Changing a nanobody against a bacterial stress-response A/B barrel protein

The target is a stress-response A/B barrel domain-containing protein from bacteria, possibly just one domain of it.

Target sequence: MIRDRHRHHHRRRLHRPVTENNIMIRHIVLFRVIEGTPTERVQEAIDRLEALVDVIPGLHSLKAGIDIGIEGNFNFGLVAELEDRAALEVFSQDPSHMEVAMFILEFRKTTDIAILDLEM

The site combines a largely hydrophobic helical surface with a neighbouring loop and strand.

Starting nanobody: QLQLVESGGGLVQAGGSLRLSCTASGSVYFMGWFRQGPGKEREFVAVISQSGESTYYVDSVKGRFTISRDNAKNTLYLQMNSLKSEDTAVYYCAAEDPGRPFLLLYWGKGTRVTVSS

Predicted complex (target, then binder):
Amino acid sequence: MIRDRHRHHHRRRLHRPVTENNIMIRHIVLFRVIEGTPTERVQEAIDRLEALVDVIPGLHSLKAGIDIGIEGNFNFGLVAELEDRAALEVFSQDPSHMEVAMFILEFRKTTDIAILDLEM
Amino acid sequence: QLQLVESGGGLVQAGGSLRLSCTASGSVYFMGWFRQGPGKEREFVAVISQSGESTYYVDSVKGRFTISRDNAKNTLYLQMNSLKSEDTAVYYCAAEDPGRPFLLLYWGKGTRVTVSS
């Protein structure tokens, strides 16, 4: 039941004062899910993750998806692009992001996660 | 290394109450309680923001459990009221790795809660 019928794009780029080196951050997270998790729960998490671009300053893009199902792979993940390190901090503590993170915690394996943060 | 030490577990009758505590060895951002019942995966119970202003609970404990923190003491609490047999579990304190909300968690060793009929 997730539809973005009345979206207003109010994204704001977070400006760092007094720096000539804005280095974008690519944030990558991979998850495993508890066996038996319905695909619709994972898809809801994906939809809510991607919607954060509309509400979190400095979050330029977020794409999430379900693995194609190769045994041994993680089950879903995301790639986010953030304006800089400060934007990553804002993203990590944003209440809307927290609510999605809590929803994911209900069905993801809590200790089986991979994270990579790259400078672009 | 950040250390987390839980206390307050024990045996209690259904309908009773317990208060769990967790002391962190340093400043932490988000903190939370997780639990693992017999034969089950470790599950989220409650989390609280660094300021204490935002709290989140799994549906099965809403209205019965209250999470709180005292930042002056680096201590996290879980007040558990109206306990049920299904609350029987080892309860773990967790704290967020700085800057990575609920992605990388530091864990205590756990405290056992047993709710008898």
């Amino acid at each position: 039941m997730i539809r973005d019928r009345h979206r207003h794009h109010h994204r704001r780029r977070l400006h760092r004062p007094v720096t000539e080196n804005n280095i974008m951050i690519r944030h990558i997270v991979l998850f495993r899910v508890i066996e038996g998790t319905p695909t619709e729960r994972v898809q809801e998490a994906i939809d809510r993750l991607e919607a954060l671009v509309d509400v979190i300053p400095g979050l330029h893009s977020l794409k999430a998806g379900i693995d194609i199902g190769i045994e041994g792979n993680f089950n879903f993940g995301l790639v986010a692009e953030l304006e800089d390190r400060a934007a990553l901090e804002v993203f990590s503590q944003d209440p809307s992001h927290m609510e999605v993170a809590m929803f994911i915690l209900e069905f993801r394996k809590t200790t089986d996660i991979a994270i990579l943060d790259l400078e672009m | 290394q950040l250390q987390l030490v839980e206390s307050g577990g024990g045996l209690v009758q259904a309908g009773g109450s317990l208060r769990l505590s967790c002391t962190a060895s340093g400043s932490v951002y988000f903190m939370g309680w997780f639990r693992q019942g017999p034969g089950k995966e470790r599950e989220f119970v409650a989390v609280i923001s660094q300021s204490g202003e935002s709290t989140y609970y799994v549906d099965s404990v809403k209205g019965r459990f209250t999470i709180s923190r005292d930042n002056a003491k680096n201590t996290l609490y879980l007040q558990m009221n109206s306990l049920k047999s299904e609350d029987t579990a080892v309860y773990y304190c967790a704290a967020e790795d700085p800057g990575r909300p609920f992605l990388l968690l530091y864990w205590g060793k756990g405290t056992r809660v047993t709710v008898s009929s």

Numbering is sequential along each chain rather than by an antibody scheme. Target residues are always labelled as such, and all others belong to the binder. Each design modifies the template, meaning the best design so far. All structures and binding outcomes here are computed, not measured.

1. Problem: G99 grazes target S92, and L103 rests on target I113 and I115 in the strand. What does G99H/L103Y do? Solution: Predicted binding is essentially unchanged, and the template stays. H99 brushes target H27 and L88, while Y103 keeps the strand contacts and adds target H27, V29 and F31. The wider reach brings no evident benefit.

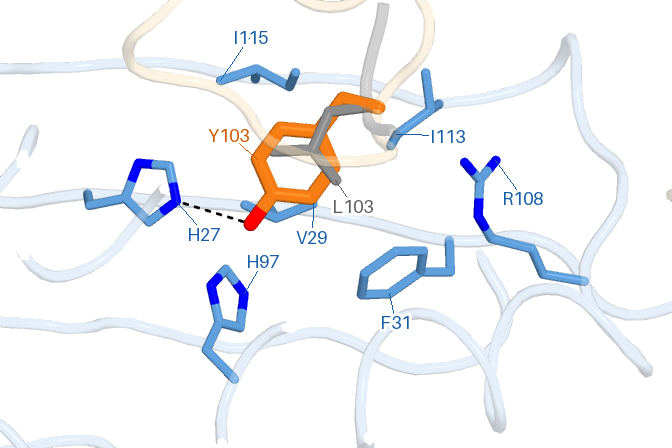
L103Y near target H27, V29, F31, I113 and I115, with the old side chain gray, the new one orange and target residues blue. The close-ups each come from a single predicted structure, whose polar contacts are dashed; the text follows the consensus of the predictions, so the two can differ.

2. Problem: P101 lies against target S92 and H97, while F102 touches target A101 and makes a backbone hydrogen bond to target R108. How does P101Y/F102V fare? Solution: It ranks about level and is not kept. The binder shifts, placing Y101 on target L88 and S92, V102 on target I115 and Y29 on target Q93. These contacts may offset those lost.

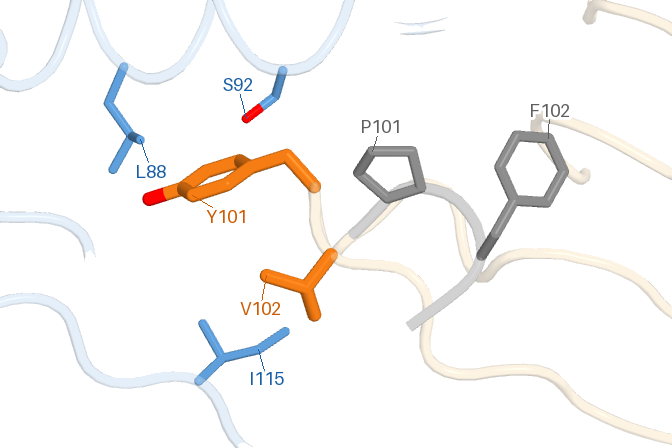
P101Y/F102V near target L88, S92 and I115, with the old binder laid onto the new pose.

3. Problem: F30, V47 and F102 meet target M98, M102 and A101, respectively. What follows from F30V/V47I/F102L? Solution: Predicted affinity holds roughly steady, so the template remains. V30 still meets target M98, but I47 only skims target M98 and L105, and L102 skims target L88. The contacts do not explain why this looser packing is tolerated.

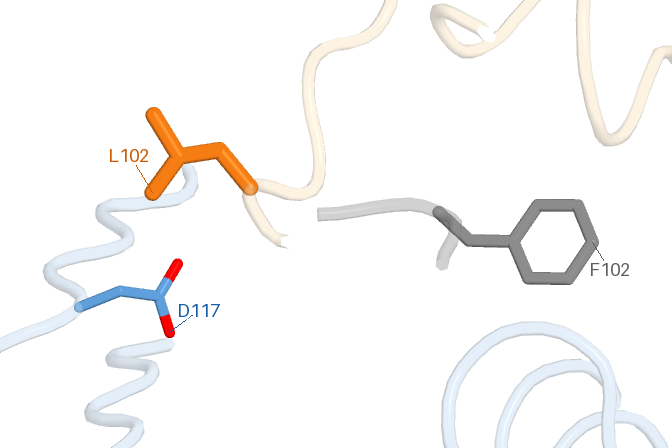
F102L with target D117, the old binder superimposed on the new pose.

4. Problem: R100 touches target I115 and forms a salt bridge with target D117, and P101 meets target S92 and H97. Does R100N/P101L matter? Solution: The predicted effect is about neutral, and neither change is kept. The binder shifts, leaving both new residues without lasting contacts. The old contacts seem dispensable in this template.

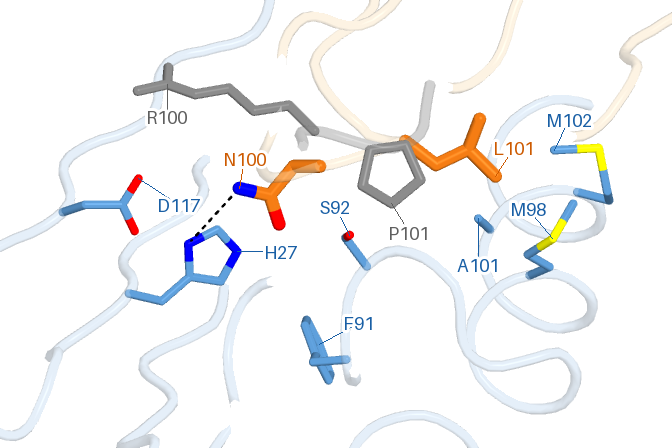
R100N/P101L with target S92, M98, A101 and D117.

5. Problem: F30 leans on target M98, while Y29 and L104 have no consistent partner. What comes of Y29F/F30L/L104F? Solution: Predicted affinity increases, and this becomes the template. F29 has no stable contact, L30 grazes target M98, and F104 brushes target L105. Such light contacts do not explain the gain or single out one change.

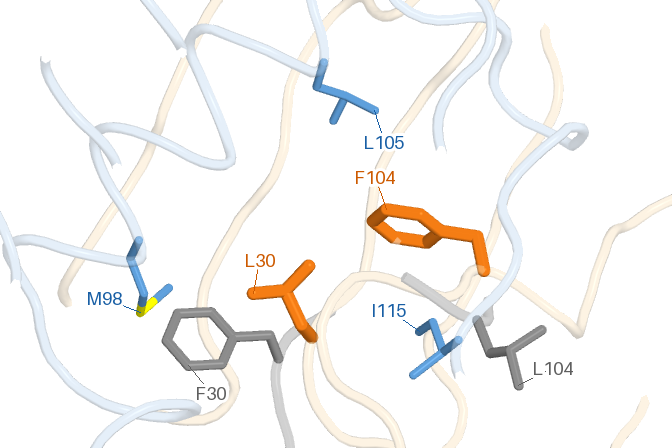
F30L/L104F near target M98, L105 and I115.

6. Problem: Neither E96 nor L105 touches the target consistently. How does E96D/L105D compare? Solution: It ranks higher, and both changes carry forward. The aspartates also lack steady contacts. Elsewhere, F29 meets target Q93, L103 settles on target I113, E41 trades target K109 for target I34, and F44 leaves target E106. The benefit may be indirect, perhaps through loop shape.

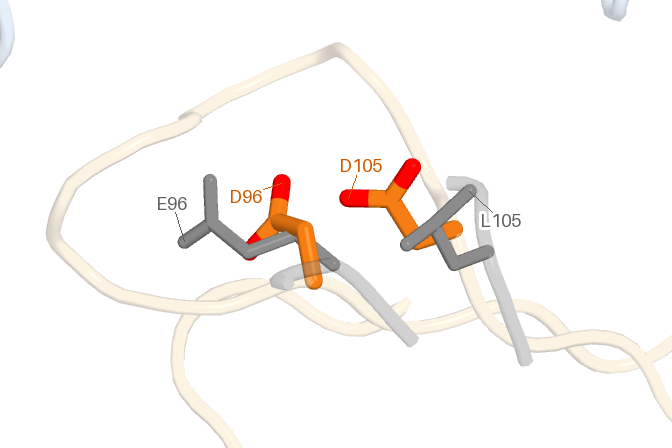
E96D/L105D, with no target residue close enough to draw.

7. Problem: L103 sits against target I113 and I115. What does L103V do alone? Solution: Predicted binding is improved, and V103 joins the template. It retains only target I113, and E41 leaves target I34. The shorter, branched side chain may help the loop settle, though size alone is a poor explanation, since tyrosine is tolerated in design 1.

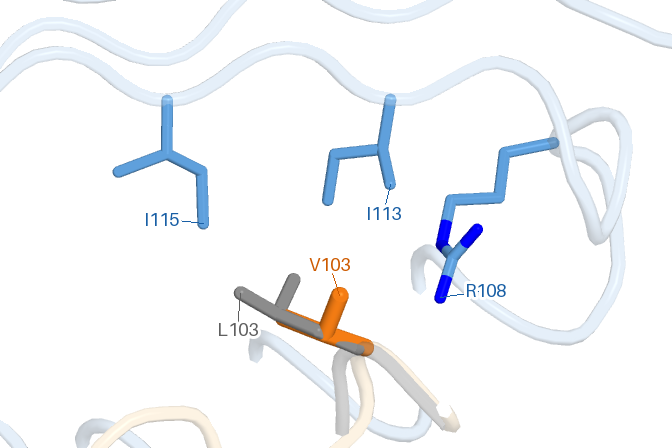
L103V beside target R108, I113 and I115.

8. Problem: D97 has no regular partner, P98 makes a backbone hydrogen bond to target Q93, and F102 now nestles against target M98, A101 and M102. What about D97G/P98A/F102G? Solution: It underperforms in silico and is dropped. G97 and A98 make no lasting contact, G102 keeps just the backbone bond to target R108, and F29 leaves target Q93. Removing the ring from a hydrophobic patch probably contributes.

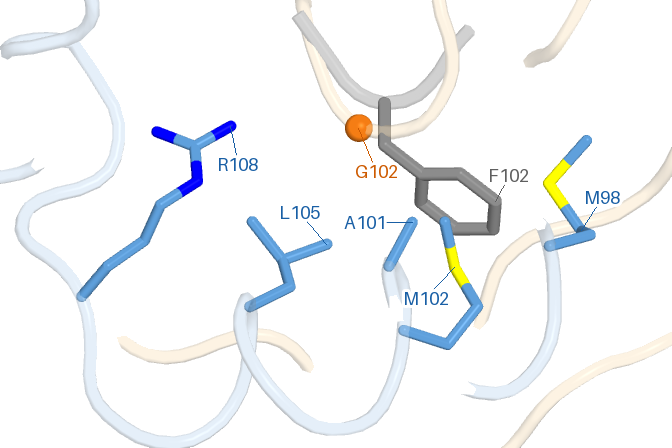
F102G against target M98, A101, M102, L105 and R108.

9. Problem: Q50 lacks a steady contact, P98 bonds to target Q93, and F102 covers the target helix. How does Q50W/P98A/F102G rank? Solution: Lower than the template, which stays. W50 finds no partner, and the bond to target Q93 and the ring packing disappear again. The changes shared with design 8 are the likely cause, but cannot be separated.

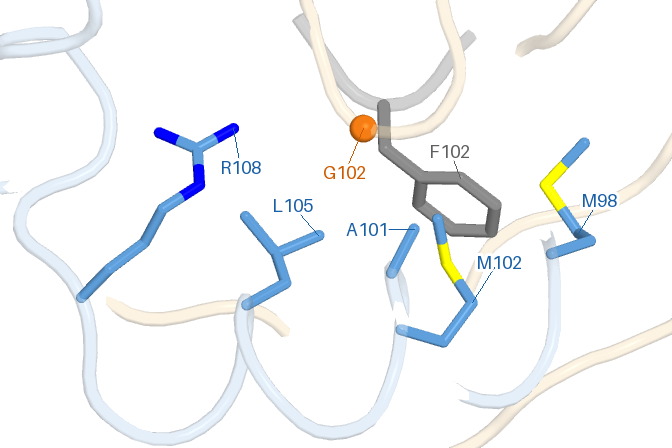
F102G with target M98, A101, M102, L105 and R108.

10. Problem: F29 touches target Q93 and M98, P98 bonds to target Q93, and P101 meets target S92. What does F29D/P98A/P101L bring? Solution: Predicted affinity decreases sharply, and the template stands. L101 reaches target H97, M98 and A101, but D29 and A98 disengage, and L30 and F102 lose target M98. A short, charged aspartate is plausibly a poor substitute for a ring beside methionine.

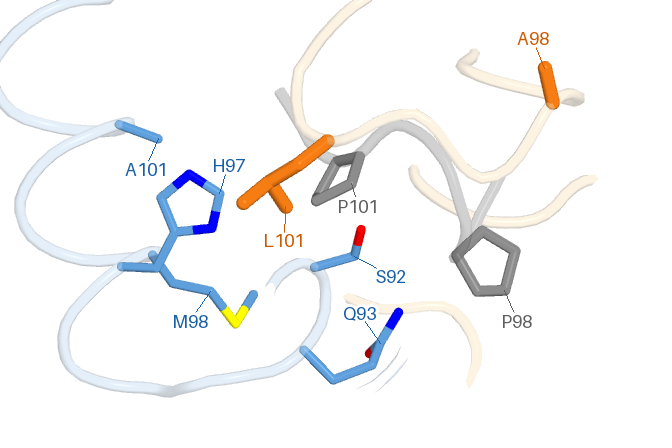
P98A/P101L near target S92, Q93, H97, M98 and A101.

11. Problem: F29 rests on target Q93 and M98, R100 grazes target I115, and F104 lies on target L105. What happens with F29Y/R100L/F104K? Solution: The predicted effect is strongly negative, so nothing carries forward. Y29 and K104 lose their partners, L100 only brushes target S92, and F102 slips off target M98 and M102. Lost hydrophobic packing along the helix may account for this.

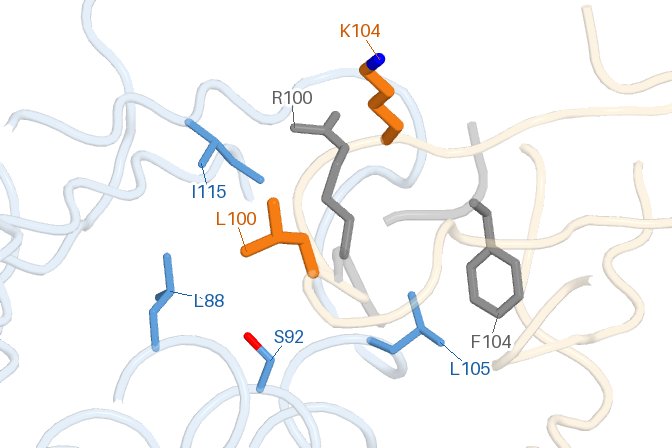
R100L/F104K with target L88, S92, L105 and I115.

12. Problem: F29 and L30 share target M98, and F29 also meets target Q93. How does F29L/L30I perform? Solution: Predicted binding is reduced, leaving the template in place. L29 has no stable contact, I30 only skims target M98, and P98 loses its bond to target Q93. Shape appears to matter here as well as hydrophobicity.

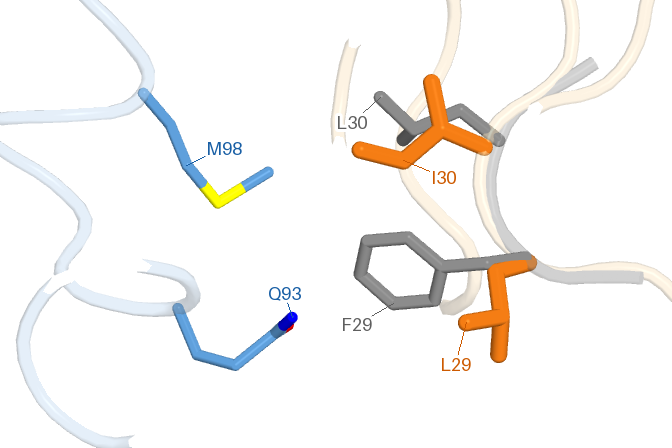
F29L/L30I beside target Q93 and M98.

13. Problem: With F29 on target Q93 and M98 and R100 just reaching target I115, what does F29H/R100A do? Solution: The design ranks lower and is set aside. Neither new residue holds a contact, while E41 and D59 approach the like charges of target E35 and E106, respectively. Since R100 makes so little contact, losing the phenyl ring is the likelier cost.

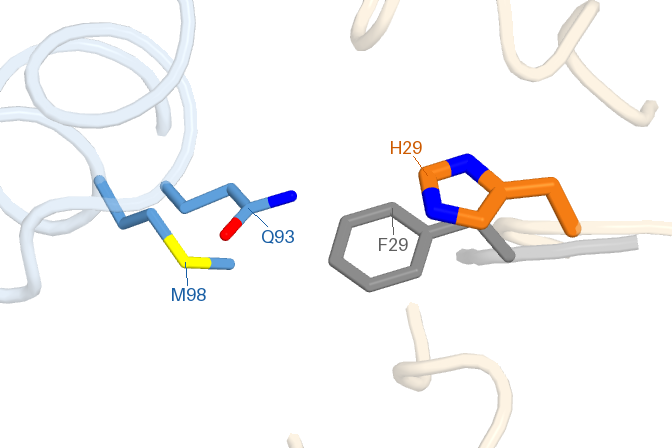
F29H beside target Q93 and M98.

14. Problem: Y56 leans on target M102, and R100 brushes target I115. What results from Y56N/R100S? Solution: It outperforms the template in silico and replaces it. N56 lies against target M102 and E106, hydrogen bonding to the backbone of the first and also to the second. S54 gains target M102 and V47 gains target L105, while S100 has no steady partner. The small amide's bonds probably outweigh losses elsewhere, including P98's bond to target Q93 and V103's contact with target I113, though neither change is tested alone.

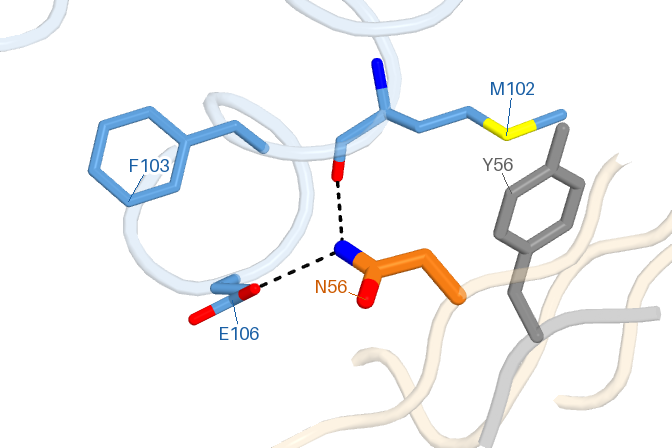
Y56N near target M102, F103 and E106.

15. Problem: F29 meets target Q93 and M98, P101 meets target S92, and F102 spans target M98, A101, M102 and L105. Where does F29R/P101Q/F102M land? Solution: It ranks far lower and is discarded. In a shifted pose, R29 grazes target S92 and Q93, and Q101 touches target H27, S92 and I115. The binder's M102 keeps only target A101, losing the backbone bond to target R108. Replacing both rings likely loosens the hold on the helical surface.

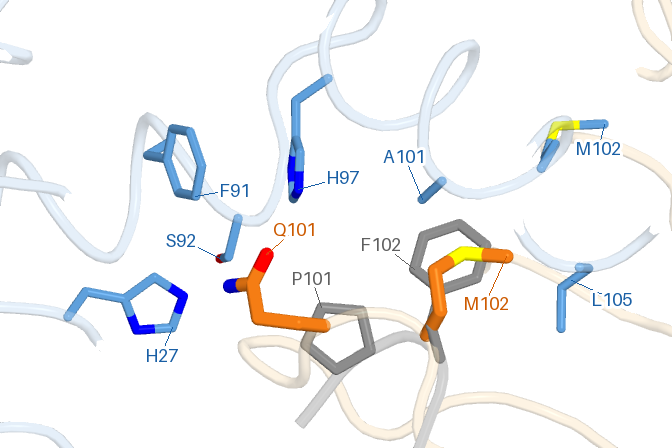
P101Q/F102M with target H27, S92, A101, M102 and L105.

16. Problem: S49 skims target M98 and M102, S54 touches target M102, and N56 bonds to target M102 and E106. What is the effect of S49D/S54M/N56I? Solution: Predicted binding is greatly reduced, and the template holds. D49 still only skims, M54 spreads over target M98, E99 and M102, and I56 retains just target M102. Isoleucine's side chain cannot make the amide's hydrogen bonds, and a charge beside the methionines may add to the cost.

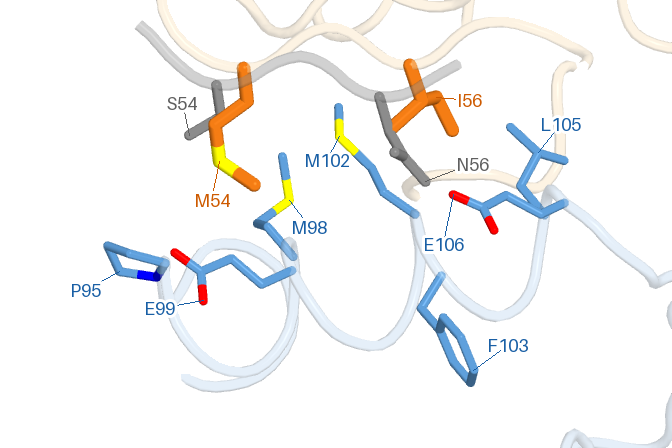
S54M/N56I near target M98, E99, M102 and E106.

17. Problem: N56 bonds to target M102 and E106, and F102 lies along the same helix. How does N56Y/F102G do? Solution: Predicted affinity decreases steeply, so neither change is kept. The binder shifts, Y56 rests on target M98, E99 and M102 without hydrogen bonds, and G102 retains only its backbone bond to target R108. Lost polar bonds and lost ring packing may both count.

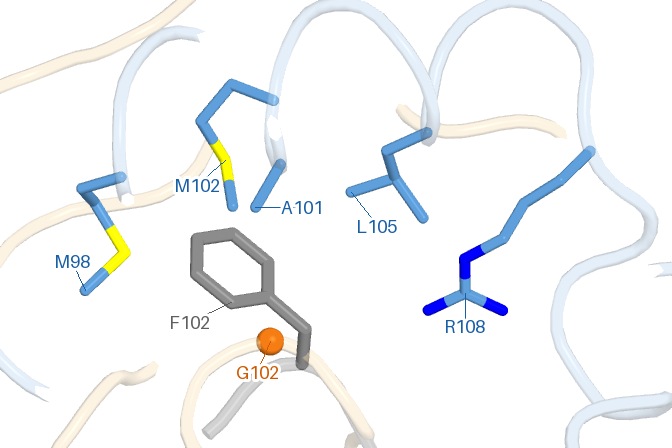
F102G alongside target M98, A101, M102, L105 and R108.

18. Problem: Starting from those same helix contacts of N56 and F102, what does N56Y/F102M give? Solution: It underperforms by a wide margin in silico and is not adopted. Methionine preserves the ring's contacts, but Y56 merely touches target M102, and V47, S54 and F104 each lose packing. This points toward the value of N56's hydrogen bonds, without clearing F102M.

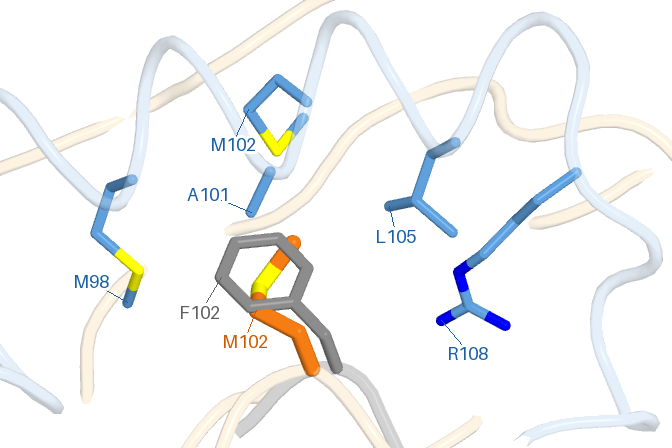
F102M alongside target M98, A101, M102, L105 and R108.

19. Problem: V47 touches target M102 and L105, which F102 also covers along with target M98 and A101. What does V47D/F102W yield? Solution: The predicted effect is large and negative, and the template stays. W102 bonds to target H27 and reaches a hydrophobic group including target V29, F31, L78 and I113, but leaves target M98, M102 and L105. D47 keeps only target M102, and N56 loses its bond to that residue's backbone. A carboxylate on a nonpolar surface and the lost helix contacts may outweigh the tryptophan's reach.

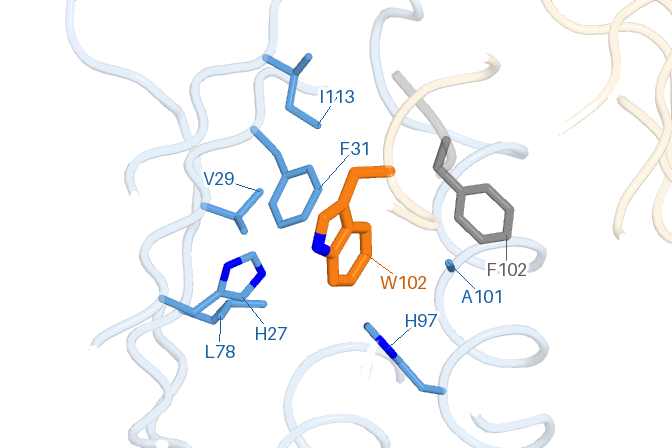
F102W among target H27, V29, F31, L78, H97, A101 and I113.

Design 14 is the best overall and ranks far higher than the starting nanobody. It carries Y29F/F30L/Y56N/E96D/R100S/L103V/L104F/L105D, and its interface is predicted with confidence.

Final sequence: QLQLVESGGGLVQAGGSLRLSCTASGSVFLMGWFRQGPGKEREFVAVISQSGESTNYVDSVKGRFTISRDNAKNTLYLQMNSLKSEDTAVYYCAADDPGSPFVFDYWGKGTRVTVSS

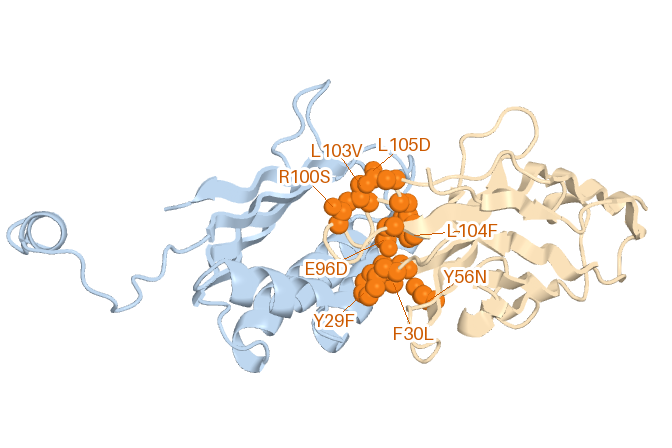
The final complex, with the target pale blue, the binder pale orange and side chains that differ from the start as orange spheres.

What does this target want from a binder? The predictions favor hydrophobic cover over target M98, A101, M102 and L105. Phenylalanine at 102 spans this patch while its backbone bonds to target R108. F29 and L30 cover target M98, and F44, V47 and F104 gather around target L105. At the polar edge, they favor a small amide at 56 that can bond to target E106 and the backbone of target M102. Salt bridges from K62 to target E106 and from E41 to target K109 are also modelled, though not tested. Valine at 103 and the aspartate pair at 96 and 105 seem to help indirectly, while arginine at 100 is dispensable.

The predictions disfavor designs that replace F29 or N56, or put charges at 29, 47, 49 or 104 beside the hydrophobic patch. Replacing F102 is tolerated in the starting nanobody, but every such design ranks lower once the ring lies along the helix. These warnings come from combined changes, so each position's share is inferred. Overall, reaching more target residues is no guarantee of higher predicted affinity, and keeping the helix packing and its neighbouring hydrogen bonds appears to matter more.